# Mutating a minibinder against a Blautia predicted transcriptional regulator

The target was a predicted transcriptional regulator from Blautia, possibly a single domain of it.

Target sequence: MDYLSKNVVANLKRIRKSKCMSLDQVAEQTGVSKSMLAQIERGTANPSLGVLGKITSGLRIEFQELIQPPREDCRLVMPRTELLHSERTDI

Starting design: PPSSPAARARKRAALRLFIRVSRIFLRMVRRFLRRVRQGADPERLRRRAIFLPQLGHMLMEYFEEIMAAQ

Modelled complex:
């Protein structure tokens, strides 16, 4: 599985769980079958751009959120911004 | 024979998606090249150098799909 597919798997799981949605709920909002969504999250499907477009449109997220690399070093590089109370847009 | 109104509408929507994602792709490429010139972290450059061609390939496959659909 290539990097793009790995990114989609990781990001879709994260976004769905952050929105507290089941696969059924995502299917209903996106028009993508529950079976296809499950295959995507399992890493056994290679979804087309059209399928990814339905996912981003239905979940009202930016396309980049689904395809960009996950940030791998956010926790290991202890962010100084967590020590500062954020009142700015740049935390 | 000419394609149906519904088929033309689906093709236009697909082309709009293709154009939208292509613009995102180009922005990512421009940022990557700027970071190369600025001497950014080689590890991050390596990951982007692999990822971006894969996105470009997905765009190419989708365009071929659009052109094949009638």
């Amino acid at each position: 599985m290539d990097y793009l597919s790995k990114n989609v798997v990781a990001n879709l799981k994260r976004i769905r769980k952050s929105k507290c949605m089941s696969l059924d709920q995502v299917a209903e909002q996106t028009g993508v079958s529950k079976s296809m969504l499950a295959q995507i999250e399992r890493g056994t499907a290679n979804p087309s751009l059209g399928v990814l477009g339905k996912i981003t449109s239905g979940l009202r997220i930016e396309f980049q959120e689904l395809i960009q690399p996950p940030r791998e070093d956010c926790r290991l590089v202890m962010p100084r911004t967590e020590l500062l109370h954020s009142e700015r847009t740049d935390i | 024979p000419p394609s149906s109104p519904a088929a033309r509408a689906r093709k236009r929507a697909a082309l709009r998606l293709f154009i939208r994602v292509s613009r995102i792709f180009l922005r990512m490429v421009r940022r990557f090249l700027r970071r190369v010139r600025q001497g950014a972290d080689p590890e991050r450059l390596r990951r982007r150098a692999i990822f971006l061609p894969q996105l470009g390939h997905m765009l190419m496959e989708y365009f071929e799909e659009i052109m094949a659909a009638q």

All structures and binding outcomes here were computed rather than measured.

The 70-residue binder laid two helices against a largely helical, nonpolar patch. From helix 1, L17 and V21 rested on target L49, while I24, R27 and M28 met target Q64. From helix 2, F51, L55 and M58 covered a surface that included target L4, L52 and I67, and Q54 reached the target's N-terminal backbone. Mutations below are all in the binder, and target residues are labelled as such.

## Mutant 1: R20->S, R27->G

In helix 1, R20 had no steady contact, while R27 hydrogen-bonded to target Q64. The pair appeared to compromise predicted binding severely, leaving no reliable pose. Glycine cannot make that side-chain bond and tends to destabilize helices, either of which may have contributed.

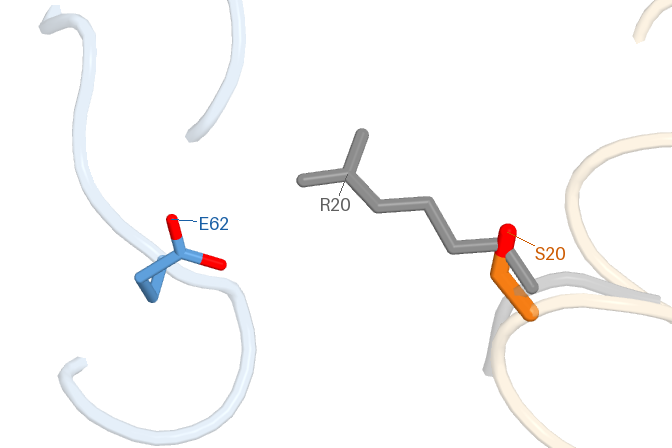
R20->S overlaid on the earlier pose near target E62, with the old side chain gray, the new one orange and target residues blue. These views use one predicted model apiece and draw its polar contacts as dashes; the text goes by what most predictions agree on, which may be fewer bonds.

## Mutant 2: L17->I, M58->Q

L17 lay against target L49 and G53, and M58 against target L4, L49 and L52. In predicted binding, the advantage went to the starting design by a wide margin. I17 moved to target F63, while Q58 kept only target L4 and hydrogen-bonded to target N46. A polar amide was probably a poor substitute for methionine among three leucines.

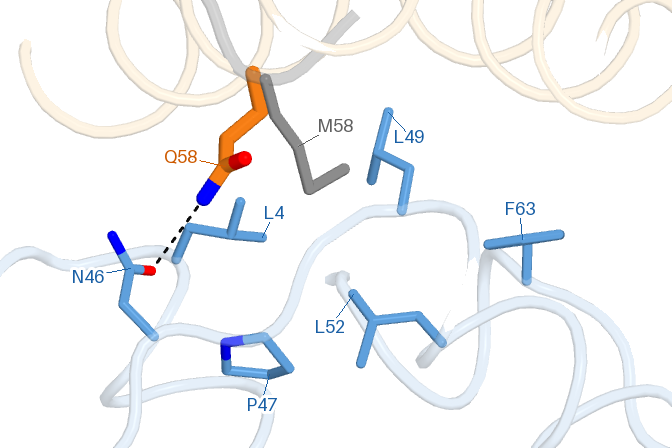
M58->Q amid target L4, N46, L49 and L52.

## Mutant 3: L17->F, F51->W, L59->Y

L17 touched target L49 and G53, F51 covered target L4, I67 and P69, and L59 grazed target L49. If these mutations were made, binding would probably be badly compromised. No dependable pose emerged. Three larger side chains may have overfilled the interface.

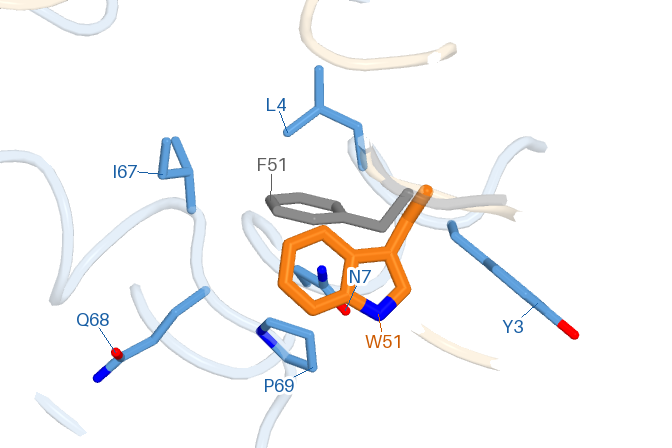
F51->W overlaid on the earlier pose near target L4, I67 and P69.

## Mutant 4: I24->S, L55->F

I24 in helix 1 leaned on target Q64, and L55 in helix 2 on target I67. In silico, the mutations lowered affinity. S24 made only glancing contact, F55 added target F63, and the binder shifted. R27 gained a salt bridge to target E62, but M58 lost target L52, suggesting that new polar contacts did not repay the disturbed packing.

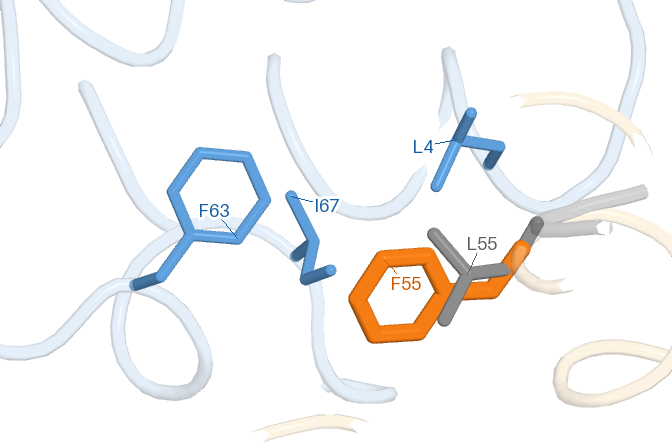
L55->F beside target L4, F63 and I67.

## Mutant 5: Q54->E, H57->Q, E61->D

Q54 touched target D2 and Y3 and hydrogen-bonded to the backbone of target Y3 and L4. H57 and E61, also in helix 2, had no steady contacts. This form was predicted to grip the target more tightly and became the best design so far.

E54 kept both bonds and added packing on target L4, despite the like charge of nearby target D2. Q57 and D61 stayed clear. A carboxylate suits the exposed backbone NH groups at the start of a helix, but the gain could not be assigned to E54 alone.

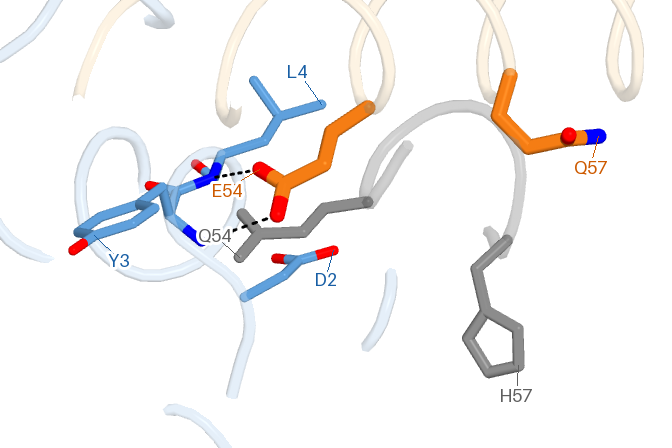
Q54->E and H57->Q near target D2, Y3 and L4.

## Mutant 6: R20->D, V21->Y

R20 now brushed target T56, and V21 sat against target L49 and F63. With these mutations, computed affinity fell. D20 had no steady contact, while Y21 added target G53 and a hydrogen bond to target T56. However, the pose moved and L17, L55 and Y62 each lost a contact, perhaps because the ring needed more room than valine.

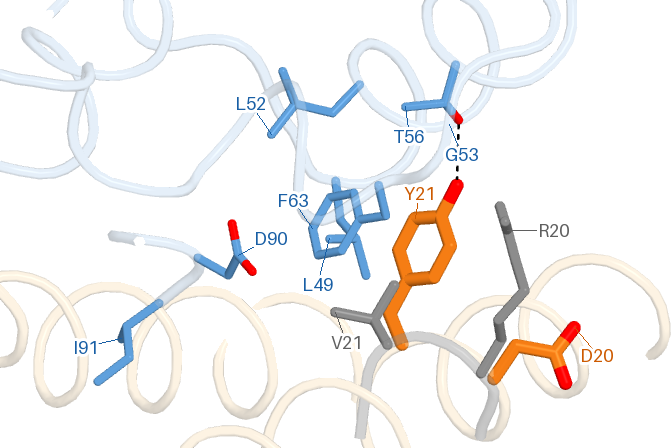
V21->Y and R20->D with target L49, G53, T56 and F63.

## Mutant 7: S3->N, F25->H

Neither S3, in the N-terminal loop, nor F25, in helix 1, touched the target steadily. The pair appeared to boost predicted binding and was carried forward. Both replacements also stayed off the target, so contacts did not explain the gain.

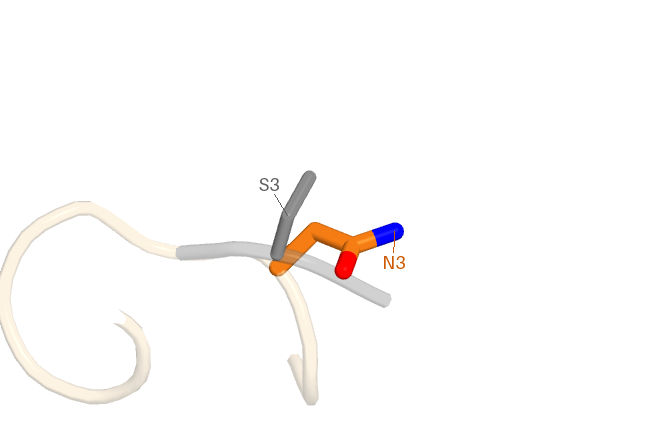
S3->N with the old binder overlaid on the new pose and no target residue close enough to draw.

## Mutant 8: I50->V, F51->Y, L55->M

Along helix 2, I50 touched target Y3, F51 target I67 and P69, and L55 target I67. The binding prediction favored the best design so far over this mutant. V50 kept its partner, Y51 added target L4, Q68 and I91, and M55 added target F63. Broader contact did not mean a better design, and the cause remained unclear.

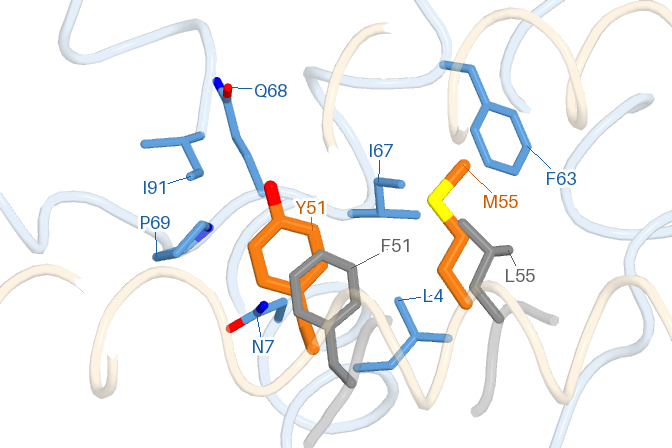
F51->Y and L55->M with target L4, F63, I67 and P69.

## Mutant 9: V21->L, I24->R, R44->Y

V21 met target L49 and F63, I24 met target Q64, and R44 in helix 2 had no steady partner. These mutations would probably compromise binding heavily. The binder could not be placed with confidence. Extra length at 21 and a charge at 24 may have disrupted the nonpolar face of helix 1.

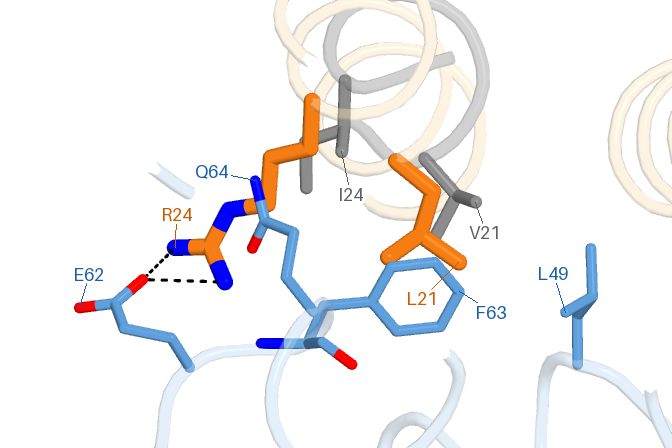
V21->L and I24->R near target L49, F63 and Q64.

## Mutant 10: A40->G, P53->A

A40, in the loop between the helices, and P53, within helix 2, had no steady contacts. In silico, the pair raised affinity, giving a new best design so far. Neither replacement engaged the target. Removing a proline may have steadied the helix bearing F51, E54 and L55, and glycine may have eased the turn.

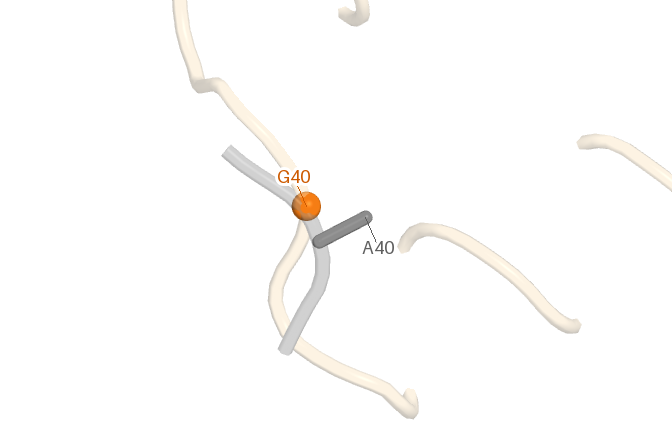
A40->G with the old binder overlaid on the new pose and no target residue within drawing range.

## Mutant 11: E54->Q, Y62->H

E54 packed against target D2, Y3 and L4, while Y62 covered target L49 and G50. This form was expected to grip about as tightly and was not adopted. Q54 packed only against target D2 but kept both backbone hydrogen bonds, and H62 retained target L49. Those bonds may matter more than the charge at 54.

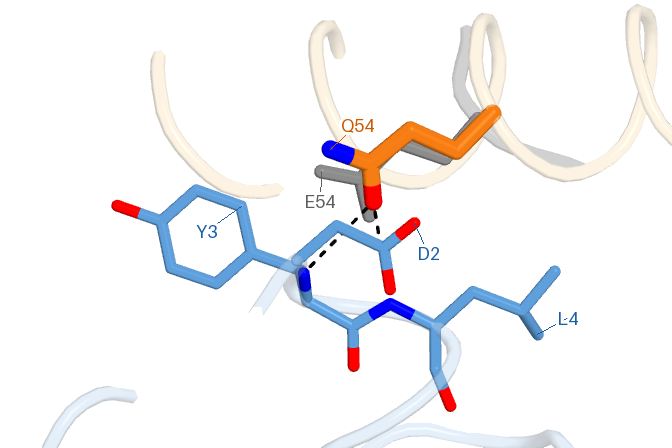
E54->Q beside target D2, Y3 and L4.

## Mutant 12: F18->S, V21->L, L55->R

F18 skimmed target L49, V21 rested on target L49 and F63, and L55 on target I67. With these mutations, predicted affinity fell steeply, and no credible pose remained. Arginine at 55 would press a charge against a nonpolar surface, although V21->L, shared with mutant 9, was also a suspect.

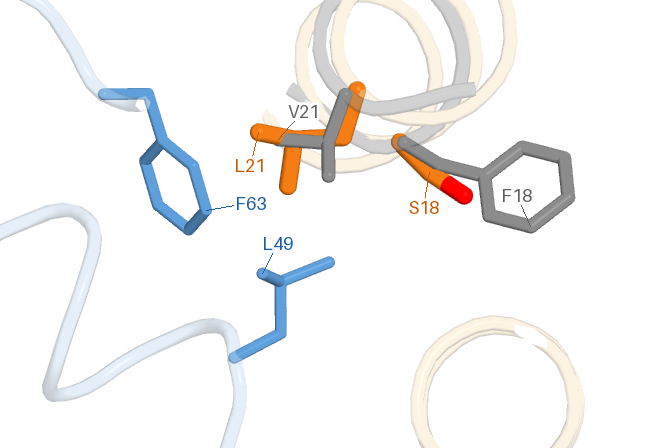
V21->L and F18->S overlaid on the earlier pose near target L49 and F63.

## Mutant 13: I24->H, M58->E

I24 touched target Q64, and M58 lay among target L4, L49 and L52. The pair appeared to compromise modelled binding greatly. H24 kept its partner, but E58 lost target L52 and sat near the like-charged target D2. The pose shifted, taking L17 and V21 off target L49. As with glutamine, polarity at 58 seemed ill-suited to the leucines.

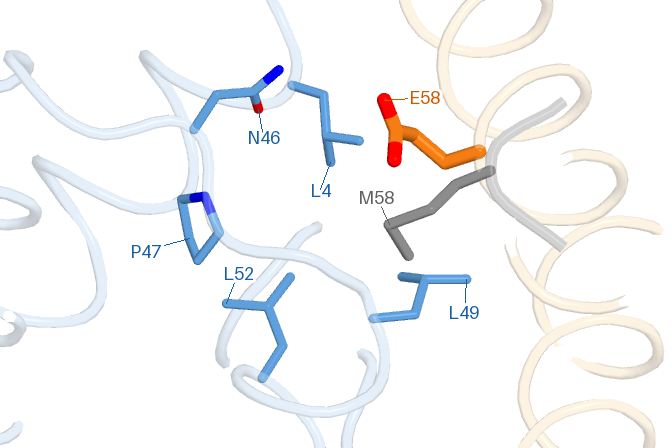
M58->E amid target L4, L49 and L52.

## Mutant 14: R47->K, E65->D

In helix 2, R47 leaned on target Y3 and E65 grazed target S48. Predicted binding was roughly tied with the best design so far, which stayed in place. K47 still touched target Y3, while D65 had no steady contact. These conservative, peripheral swaps probably left the central packing undisturbed.

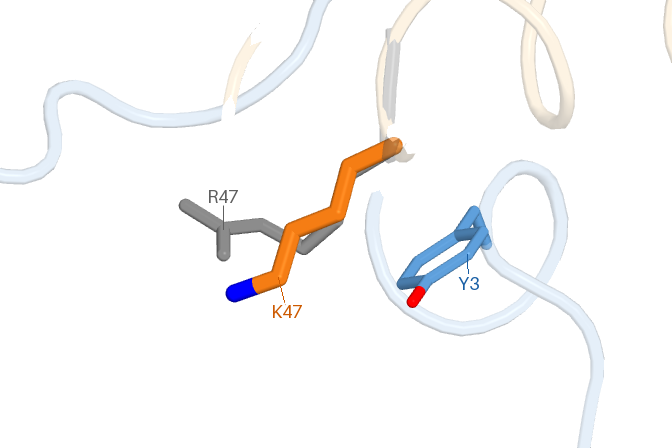
R47->K beside target Y3.

## Mutant 15: I24->H, R46->W, I50->W

I24 contacted target Q64, while R46 brushed target Y3 and I50 packed against it. If these mutations were made, binding would probably be much weaker. H24 and W50 kept their partners and W46 had none, but M28 lost target Q64 and I67. Histidine may have unsettled this neighbor one turn away, though the tryptophans could also have been responsible.

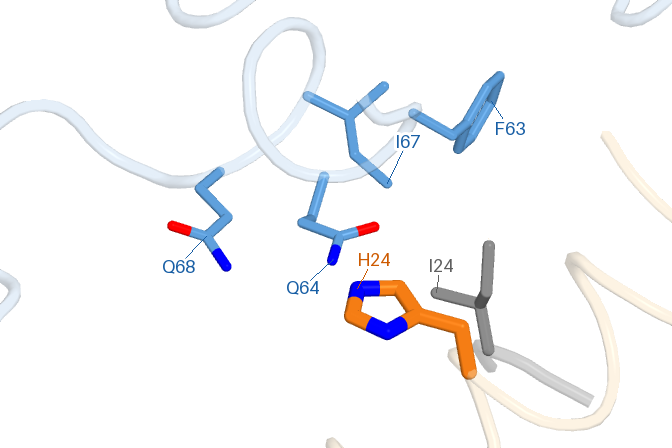
I24->H near target F63, Q64 and I67.

## Mutant 16: R46->V, R47->M, E54->R

All three positions touched target Y3, R46 only lightly, and E54 also bonded to the target backbone. In silico, affinity dropped sharply. V46 and M47 made no steady contact, and R54 merely packed on target Y3. Arginine cannot accept hydrogen bonds as glutamate and glutamine do, which probably outweighed any attraction to target D2.

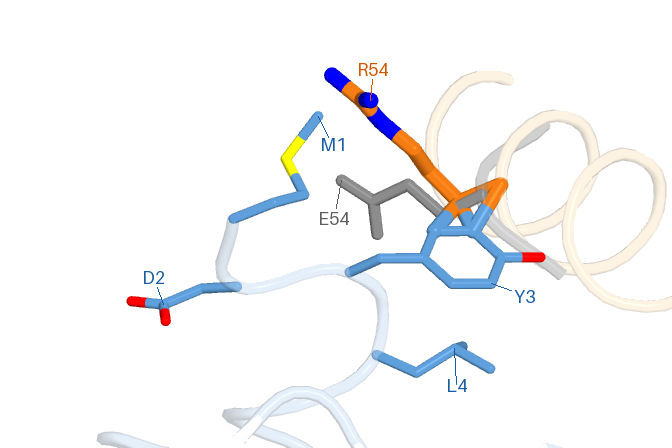
E54->R near target D2, Y3 and L4.

## Mutant 17: V21->Q, R44->H, L55->K

V21 lay on target L49 and F63, L55 lay on target I67, and R44 had no steady contact. This form was predicted to grip far less tightly and yielded no trustworthy pose. Polar groups at 21 and 55 probably spoiled the hydrophobic packing of both helices.

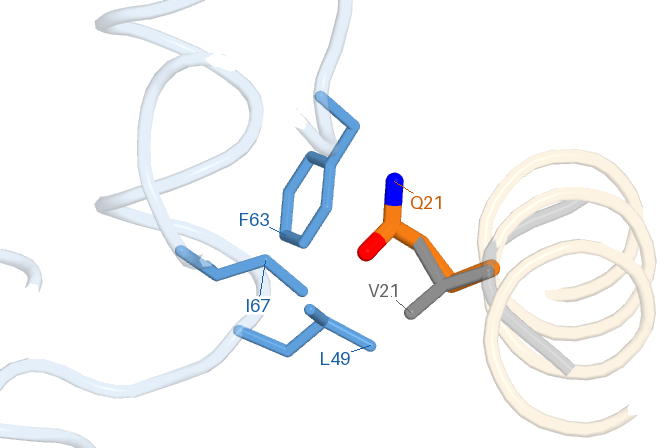
V21->Q overlaid on the earlier pose near target L49, F63 and I67.

## Mutant 18: L17->F, F51->I, L55->F

L17 touched target L49 and G53, F51 target L4, I67 and P69, and L55 target I67. With these mutations, computed affinity fell a long way. F17 kept its partners and F55 added target F63, but I51 traded all of its own for target Y3 and I91. The pose shifted, as in mutant 4, hinting that a ring at 55 fitted poorly.

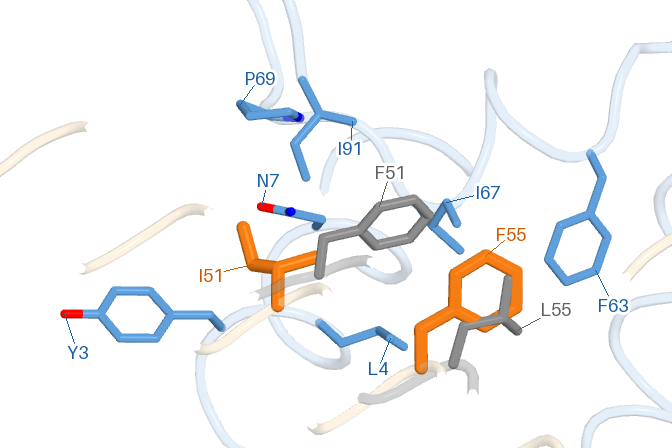
F51->I and L55->F with target Y3, F63, I67 and I91.

## Mutant 19: R44->L, R47->K, F51->L

R44 had no steady partner, R47 touched target Y3, and F51 spanned target L4, I67 and P69. The set appeared neutral for predicted binding and was not kept. L44 stayed clear, K47 held target Y3, and L51 packed on target Y3 and L4. L55 gained target L4 and F63, possibly compensating for the missing ring.

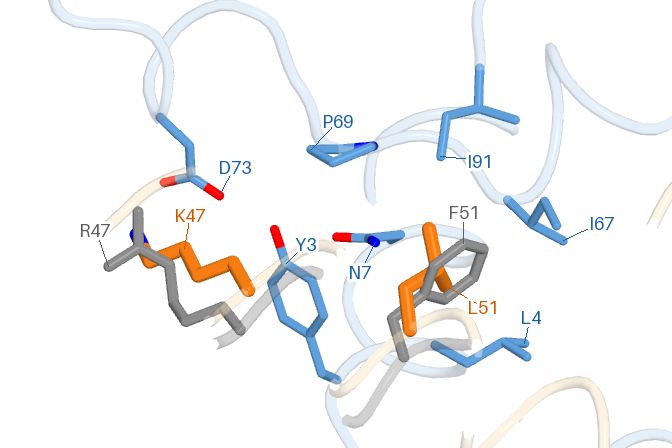
F51->L and R47->K near target Y3, L4, I67 and P69.

## The final design

Mutant 10 was the best overall, with a confidently modelled interface and far better predicted binding than the start. It carried S3->N, F25->H, A40->G, P53->A, Q54->E, H57->Q and E61->D, of which only position 54 contacted the target steadily.

Final design: PPNSPAARARKRAALRLFIRVSRIHLRMVRRFLRRVRQGGDPERLRRRAIFLAELGQMLMDYFEEIMAAQ

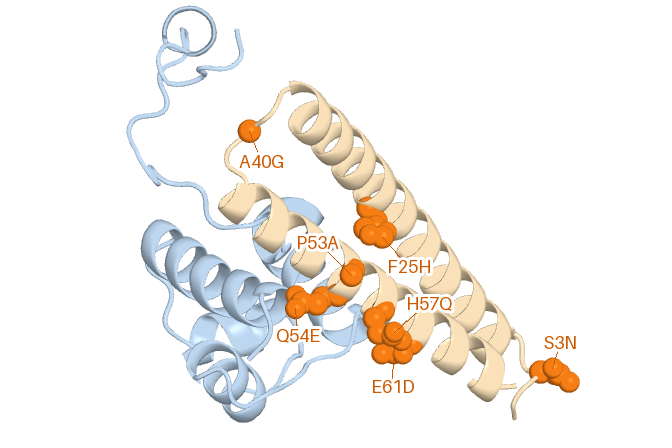
The final complex, with the target pale blue, the binder pale orange and the mutated side chains as orange spheres.

## What this target wants from a binder

The predictions favored aliphatic side chains over the target's nonpolar patch: L17 and V21 on target L49, M58 among target L4, L49 and L52, and L55 on target I67, flanked by I24 and M28 at target Q64. Position 51 suited phenylalanine, with leucine tolerated. Position 54 needed a hydrogen-bond acceptor, glutamate or glutamine, for the backbone of target Y3 and L4. At the edges, lysine at 47 and histidine at 62 were tolerated, and changes away from the interface, including removal of a mid-helix proline, accompanied gains.

The predictions disfavored polar or charged residues at 21, 24, 55 and 58, aromatic rings at 17, 21 and 55, and arginine at 54. Because every mutant combined several mutations, these preferences are inferences from recurring patterns and contacts.